Student: The target is a DUF4357 domain-containing protein from Bacillota, possibly just one domain of it: MLLFMKRKSRKSGQVIEASCKRTNEGFVVLQGSHIETIDSESIPPGIKERRQRAKIDENGILQENILFRSPSYAAAFVIGGHVNGLVEWKTKDGVSLKEIENSEEN

The starting binder is a nanobody, numbered sequentially rather than by an antibody scheme: QVKLQESGGGLVQPGGSLRLSCASSVPLSRFLSMGWYRQAPGKQRELVAGIIAEGKPVYADSVKGRFTISRDDAKNTVFLQMNSLTTEDTAVYYCNADVIVRGEEYYYWGQGTQVTVSS

Folding the sequences together gives this model.
Amino acid sequence: MLLFMKRKSRKSGQVIEASCKRTNEGFVVLQGSHIETIDSESIPPGIKERRQRAKIDENGILQENILFRSPSYAAAFVIGGHVNGLVEWKTKDGVSLKEIENSEEN
Amino acid sequence: QVKLQESGGGLVQPGGSLRLSCASSVPLSRFLSMGWYRQAPGKQRELVAGIIAEGKPVYADSVKGRFTISRDDAKNTVFLQMNSLTTEDTAVYYCNADVIVRGEEYYYWGQGTQVTVSS
Repeated sequence: MLLFMKRKSRKSGQVIEASCKRTNEGFVVLQGSHIETIDSESIPPGIKERRQRAKIDENGILQENILFRSPSYAAAFVIGGHVNGLVEWKTKDGVSLKEIENSEEN
Repeated sequence: QVKLQESGGGLVQPGGSLRLSCASSVPLSRFLSMGWYRQAPGKQRELVAGIIAEGKPVYADSVKGRFTISRDDAKNTVFLQMNSLTTEDTAVYYCNADVIVRGEEYYYWGQGTQVTVSS
């Protein structure tokens, strides 16, 4: 399942977009995603470390696929801070991951 | 079940040192990461230093070179050595740990320990 995140960069003012794939093993942030380059003050330590060693080019474009075990960590990697990935990750039609998981409810 | 207990806070003069400790009721190997956050009055809580199981420690730019995070797995304890303290380091310091269970994040927080740096 492909999910998208779209937001305005606070540094550049440009709209940036990232994509991830929900898999059986977690959430893979895909190569080609635009990554916010500035950390927030409250960034989780594991996300800060992962961003420091990630292959990101001079334009903020991710040069590798990265697996995260939670949708919030995948979103936090893109944004550089704490976020609710269930709200931020959406299908191409704008359906949030939270809405999808509610409809899959058992 | 998981409990984190901070200690080592107190009053110190500028230029002084303190060592904070965070004792965990469970082995540190259960956590994806642990870290220290701080919050001064009227400010947002900020990451100070973090340590992860398979990575290098990370630090806020404001504390690099002055603070060192470390762990003692045998004692289930994480430490923050704070050197060259300034009045801007005055805050409540919180120990934090996280795990991921079935794709969901769970966070554990200590109650906090006050660090006051005053001349």

Where do they meet?

Tutor: Every structure and outcome here is a computational prediction, with no assay behind it. The binder's framework residues Tyr37, Glu46 and Leu47 lie along the target's Glu41 to Pro45 stretch, with a backbone hydrogen bond from Leu47 to Glu41. CDR2 rests on the target helix carrying Pro45, Lys48 and Glu49. CDR3 meets the target's Arg69, Ser70, Tyr73 and His82, and Leu32 of CDR1 also touches Tyr73. We compare each variant with the incumbent, the best design so far.

Student: What would you expect Lys56 to Arg, together with Ile100 to Leu, to do to binding?

Tutor: Probably strengthen it greatly, and this variant becomes the incumbent. In CDR2, Lys56 only grazes the target's Glu49, whereas arginine forms a salt bridge with it, despite the target's positive Arg53 nearby. In CDR3, Leu100 keeps isoleucine's contact with target Arg69 but loses Ser70 and Tyr73. The salt bridge is a plausible cause, though neither replacement is tested alone.

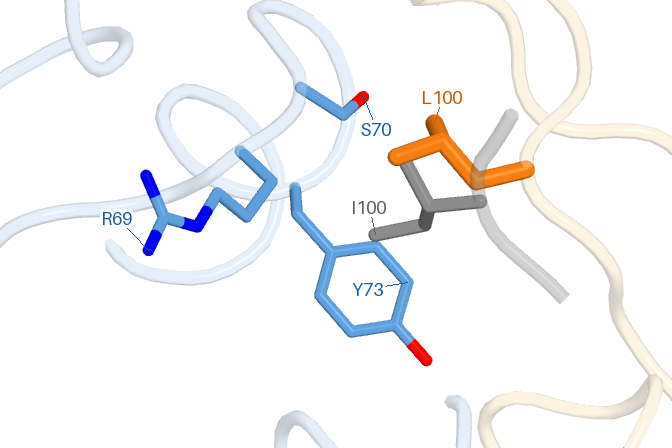
Binder Ile100 to Leu, with the old side chain gray, the new one orange, and target Arg69, Ser70 and Tyr73 blue. Each close-up shows one of several predicted models, with close polar atoms joined by dashes; a bond that most other predictions lack is treated as absent in the text.

Student: What is the expected outcome of Glu105 to Leu?

Tutor: Likely impaired binding. This CDR3 glutamate lies against the target's Tyr73, and leucine touches both Tyr73 and Ser72. The added contact may not make up for losing a polar group near the target's serines.

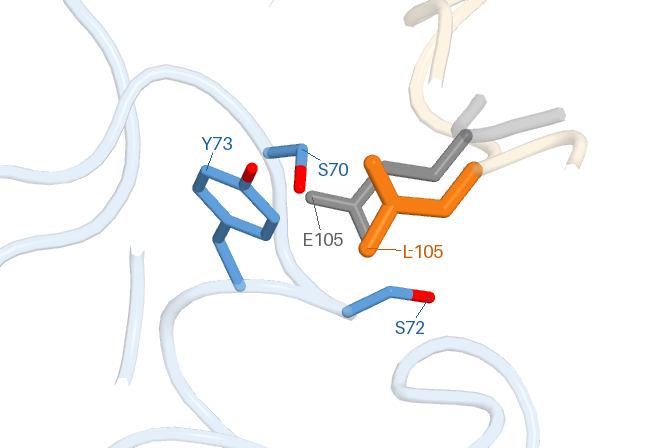
Binder Glu105 to Leu, with target Ser70, Ser72 and Tyr73.

Student: Is Ile52 to Val an upgrade?

Tutor: Yes, a predicted upgrade, and it is carried forward. Both side chains reach from CDR2 to the target's Glu49, and the binder's Tyr37 now also touches target Pro45. Shedding one carbon may let the surfaces settle closer.

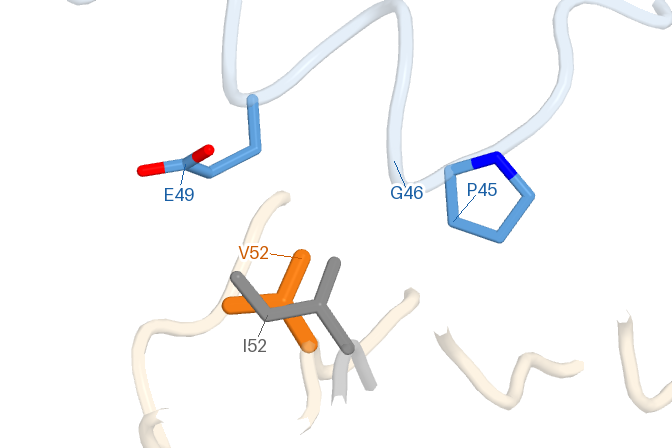
Binder Ile52 to Val, with target Pro45, Gly46 and Glu49.

Student: What should Arg56 to Tyr, with Glu105 to Met, do to binding?

Tutor: Probably weaken it greatly. Tyrosine gives up the salt bridge and hardly reaches target Glu49. Methionine rests on target Ser70, Ser72 and Tyr73, but lacks the hydrogen bonds that glutamate now makes to Ser70 and the Tyr73 backbone. The binder's Tyr37 and Val52 also lose contacts, while Leu100 gains one. Either replacement could be responsible.

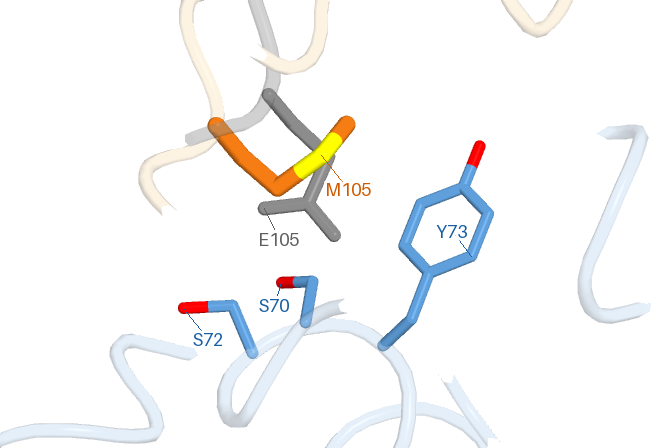
Binder Glu105 to Met, with target Ser70, Ser72 and Tyr73.

Student: How is Gly50 to Phe expected to compare with the incumbent?

Tutor: Binding is likely much impaired. This CDR2 glycine just brushes the target's Pro45. The variant has no reliably predicted placement, so I can only infer that a ring does not fit there.

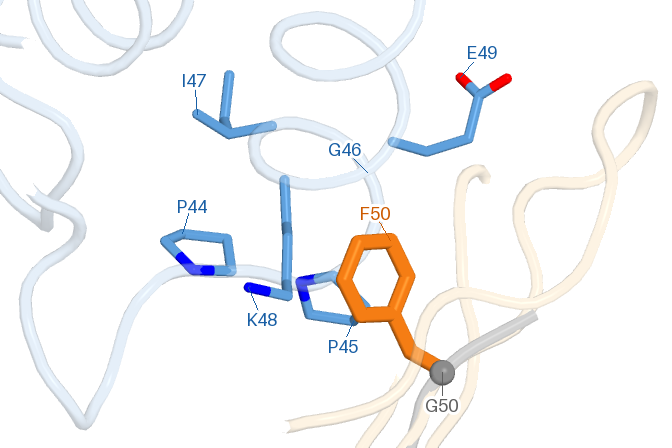
Binder Gly50 to Phe, overlaid on the incumbent's pose, with target Pro44, Pro45, Gly46, Ile47, Lys48 and Glu49.

Student: Does Val58 to Ile count as an upgrade?

Tutor: No, it's a large predicted downgrade. This CDR2 valine nestles against the target's Pro45, Lys48 and Glu49. Isoleucine keeps the last two but loses Pro45, suggesting that even one extra carbon spoils the fit.

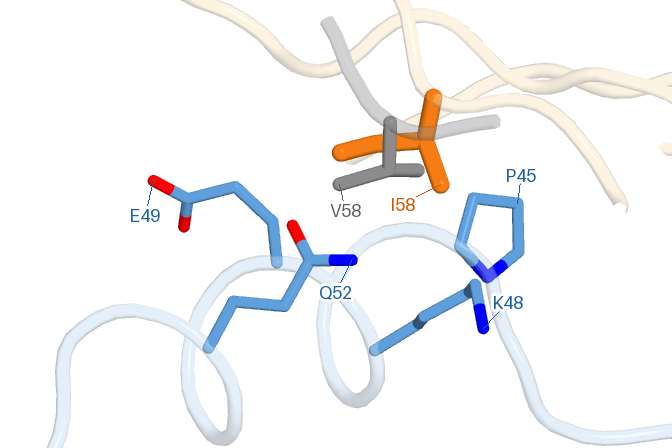
Binder Val58 to Ile, with target Pro45, Lys48, Glu49 and Gln52.

Student: What would you expect from Ser33 to Arg plus Gly103 to Phe?

Tutor: Probably much weaker binding. Ser33 in CDR1 sits against target Pro45, and Gly103 in CDR3 skims target Arg69 and Ser70. The variant's position on the target is uncertain. Both replacements add bulk, and their effects cannot be separated.

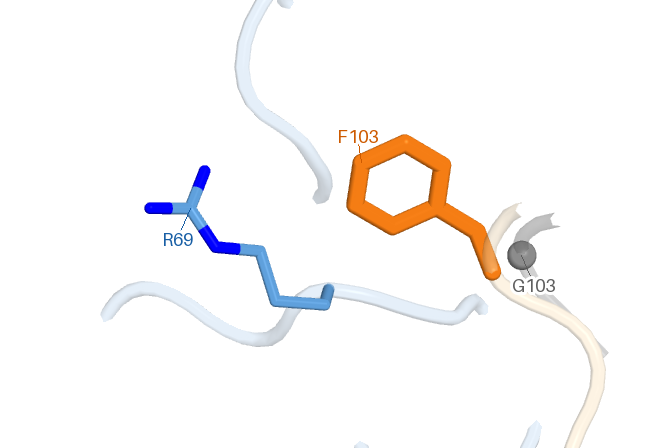
Binder Gly103 to Phe, overlaid on the incumbent's pose, with target Arg69.

Student: What is the forecast for Asp98 to Asn?

Tutor: Likely much impaired binding. Asparagine keeps this CDR3 position's hydrogen bond to target Tyr73, yet the binder's Arg56 loses its salt bridge. A charged carboxylate may anchor the tyrosine better than a neutral amide, but the local contacts do not explain so large a drop.

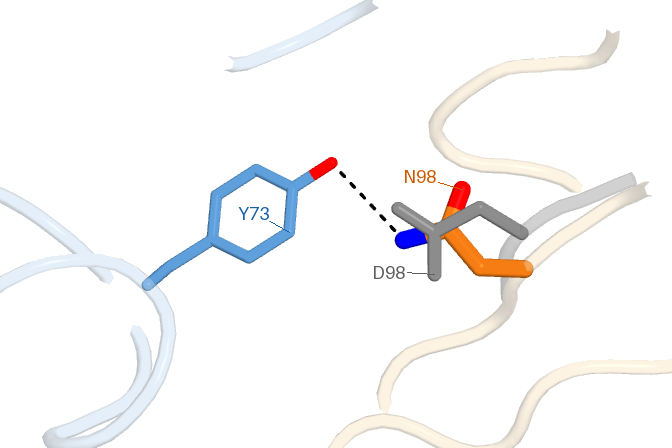
Binder Asp98 to Asn, with target Tyr73.

Student: Is Gly35 to Arg a step up?

Tutor: No, a large step down in predicted binding. Gly35 in CDR1 lies at the edge of contact with target Pro45, and with arginine no dependable complex emerges. A long, charged side chain presumably has no room beside that proline.

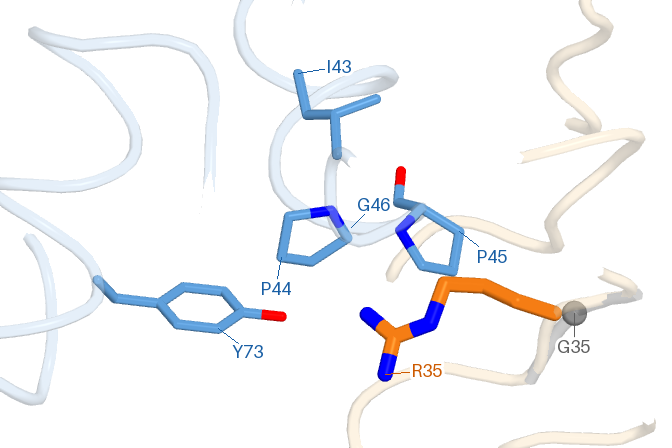
Binder Gly35 to Arg, overlaid on the incumbent's pose, with target Ile43, Pro44, Pro45, Gly46 and Tyr73.

Student: What might Val58 to Leu do to binding?

Tutor: Probably weaken it greatly. Valine's fit against target Pro45, Lys48 and Glu49 gives way to an uncertain pose. Leucine and isoleucine branch differently but are both larger than valine, so size seems the likelier problem.

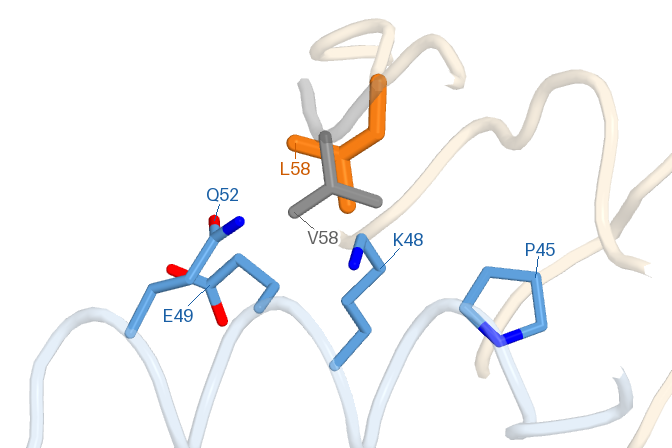
Binder Val58 to Leu, with target Pro45, Lys48, Glu49 and Gln52.

Student: What outcome do you expect for Tyr107 to Glu?

Tutor: Likely impaired binding. This CDR3 tyrosine leans on the target's His82, which glutamate scarcely touches. The broad ring seems to supply packing that a short acid cannot.

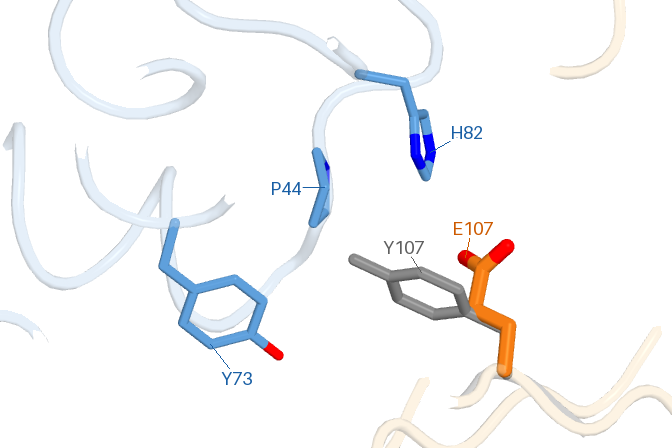
Binder Tyr107 to Glu, with target Pro44, Tyr73 and His82.

Student: Is Glu104 to Arg an upgrade?

Tutor: Yes, a predicted upgrade, and it joins the incumbent. Neither side chain at this CDR3 position touches the target consistently, so contacts offer no explanation. Reversing the charge might affect the loop's shape or longer-range electrostatics.

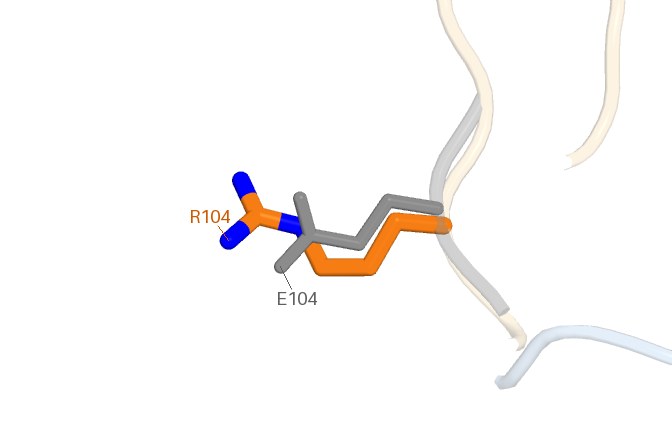
Binder Glu104 to Arg, with no target residue close enough to be drawn.

Student: What would Glu105 to Ile do to binding?

Tutor: Probably weaken it. Glutamate now hydrogen-bonds to target Ser70 and Ser72 while lying against Tyr73. Isoleucine touches Ser70 and Tyr73 but cannot make those bonds, which may explain the decline. The binder's Leu100 also loses its current contact with Tyr73.

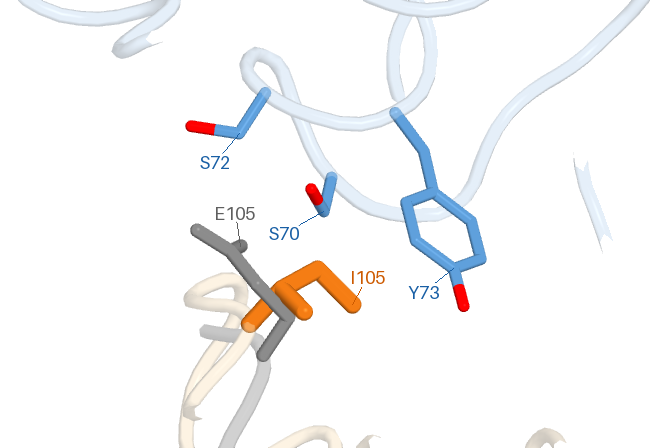
Binder Glu105 to Ile, with target Ser70, Ser72 and Tyr73.

Student: And the expected outcome of Glu105 to Leu on this incumbent?

Tutor: Likely much impaired binding. Leucine likewise touches target Ser70 and Tyr73 without the serine hydrogen bonds. Farther off, the binder's Tyr37, Leu47 and Arg56 lose packing along the target's Pro45 helix. Nonpolar contact again appears a poor substitute for glutamate.

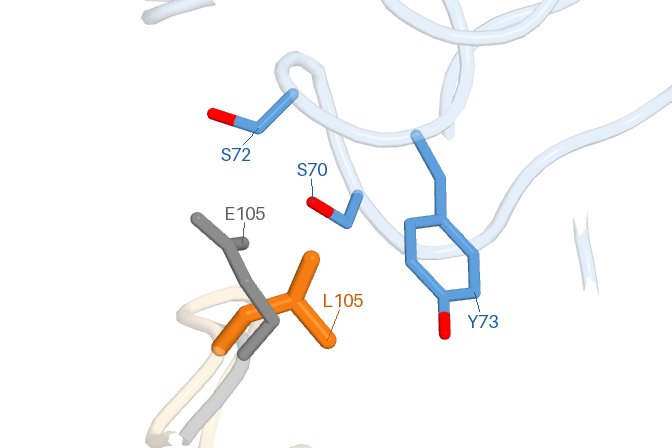
Binder Glu105 to Leu, with target Ser70, Ser72 and Tyr73.

Student: Is Val52 to Ala an improvement?

Tutor: No, it's a predicted downgrade. Alanine loses valine's contact with target Glu49 and only grazes Gly46, while the binder's Tyr37, Leu47 and Arg56 lose packing too. Valine seems to be the size that fits, between isoleucine and alanine.

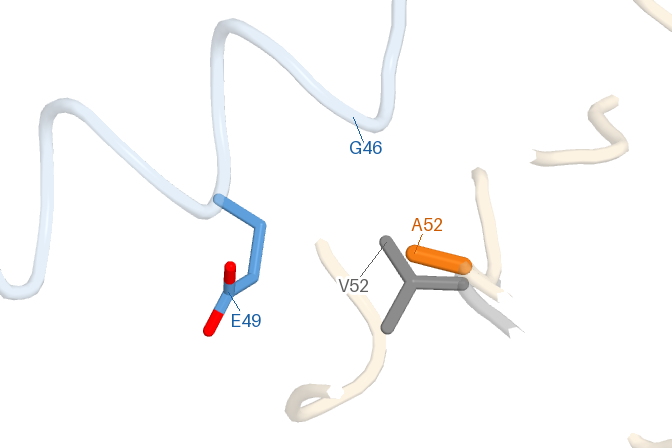
Binder Val52 to Ala, with target Gly46 and Glu49.

Student: What effect would you expect from Asp98 to Tyr?

Tutor: Probably much weaker binding. The new ring rests against target Tyr73 but loses the hydrogen bond, and the binder's Leu32 no longer touches Tyr73 either. Taken with asparagine, this suggests a preference for a small, negatively charged partner.

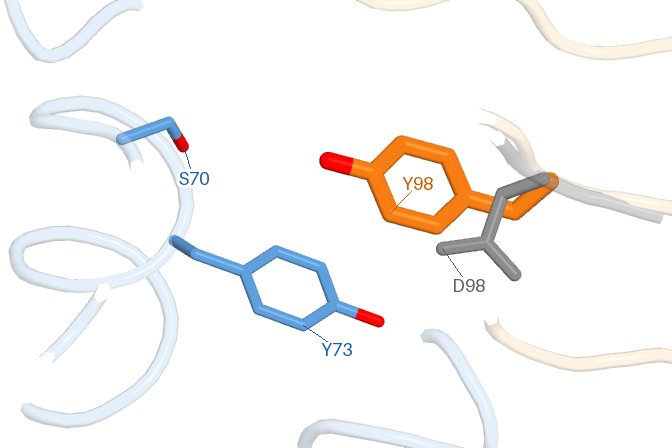
Binder Asp98 to Tyr, with target Ser70 and Tyr73.

Student: How is Tyr107 to His expected to fare?

Tutor: Binding is likely impaired. The smaller ring makes only glancing contact with target His82, and the binder's Arg56 loses its salt bridge. Like glutamate, histidine may lack tyrosine's reach.

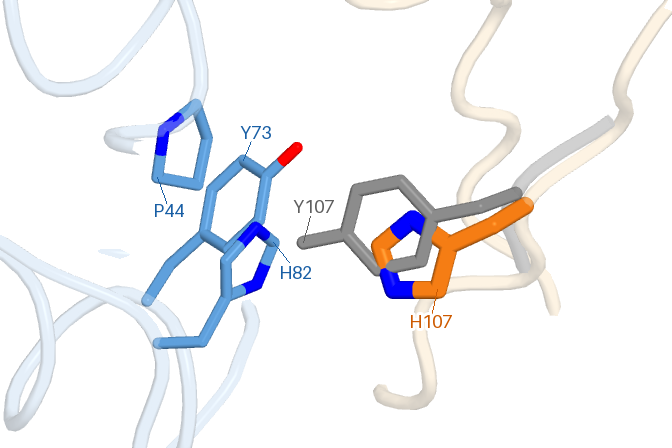
Binder Tyr107 to His, with target Pro44, Tyr73 and His82.

Student: Is Arg56 to Trp an upgrade?

Tutor: No, it's a predicted downgrade. Arginine lies against target Glu49 and Arg53 and forms the salt bridge, whereas tryptophan hardly meets Glu49. The binder's Leu47 also loses target Lys48. Removing the positive charge near Arg53 apparently does not repay the lost ion pair.

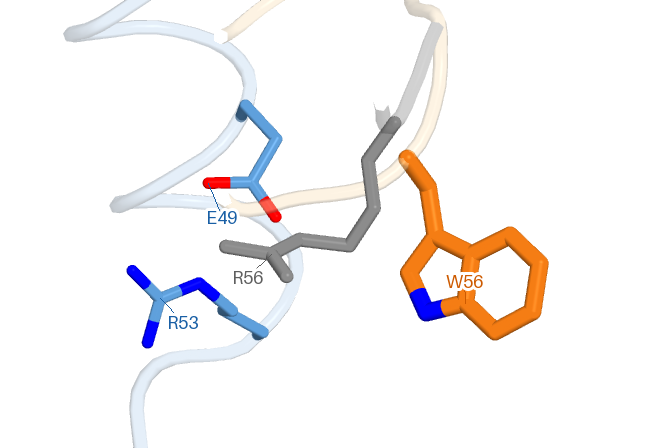
Binder Arg56 to Trp, with target Glu49 and Arg53.

Student: Which design comes out best overall?

Tutor: The incumbent carrying Ile52 to Val, Lys56 to Arg, Ile100 to Leu and Glu104 to Arg. It is predicted to bind far better than the start, with a confidently modelled interface: QVKLQESGGGLVQPGGSLRLSCASSVPLSRFLSMGWYRQAPGKQRELVAGIVAEGRPVYADSVKGRFTISRDDAKNTVFLQMNSLTTEDTAVYYCNADVLVRGREYYYWGQGTQVTVSS

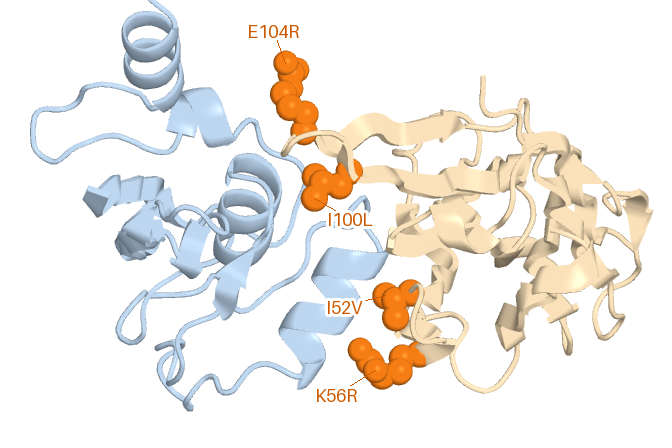
The whole final complex, with the target pale blue, the binder pale orange, and side chains that differ from the start as orange spheres.

Student: So what does this target want from a binder?

Tutor: Along the target's Pro45 helix, the predictions favor a compact surface: valines at binder positions 52 and 58, glycines at 35 and 50, and Arg56 paired with target Glu49. The binder's Tyr37 and Leu47 hold the adjoining loop, though neither is varied here.

Around target Tyr73, they favor acidic hydrogen-bond partners, with binder Asp98 bonding to the tyrosine and Glu105 to Ser70 and Ser72. Binder Leu32 and Leu100 add packing, although Leu100's own benefit is not isolated. Tyrosine is preferred at binder position 107, against target His82, and arginine over glutamate at 104, for reasons that remain unclear.

The predictions argue against adding bulk near target Pro45, shrinking the binder's Val52 or Tyr107, and trading its charged side chains at 56, 98 and 105 for neutral ones, even where the replacement still touches the target.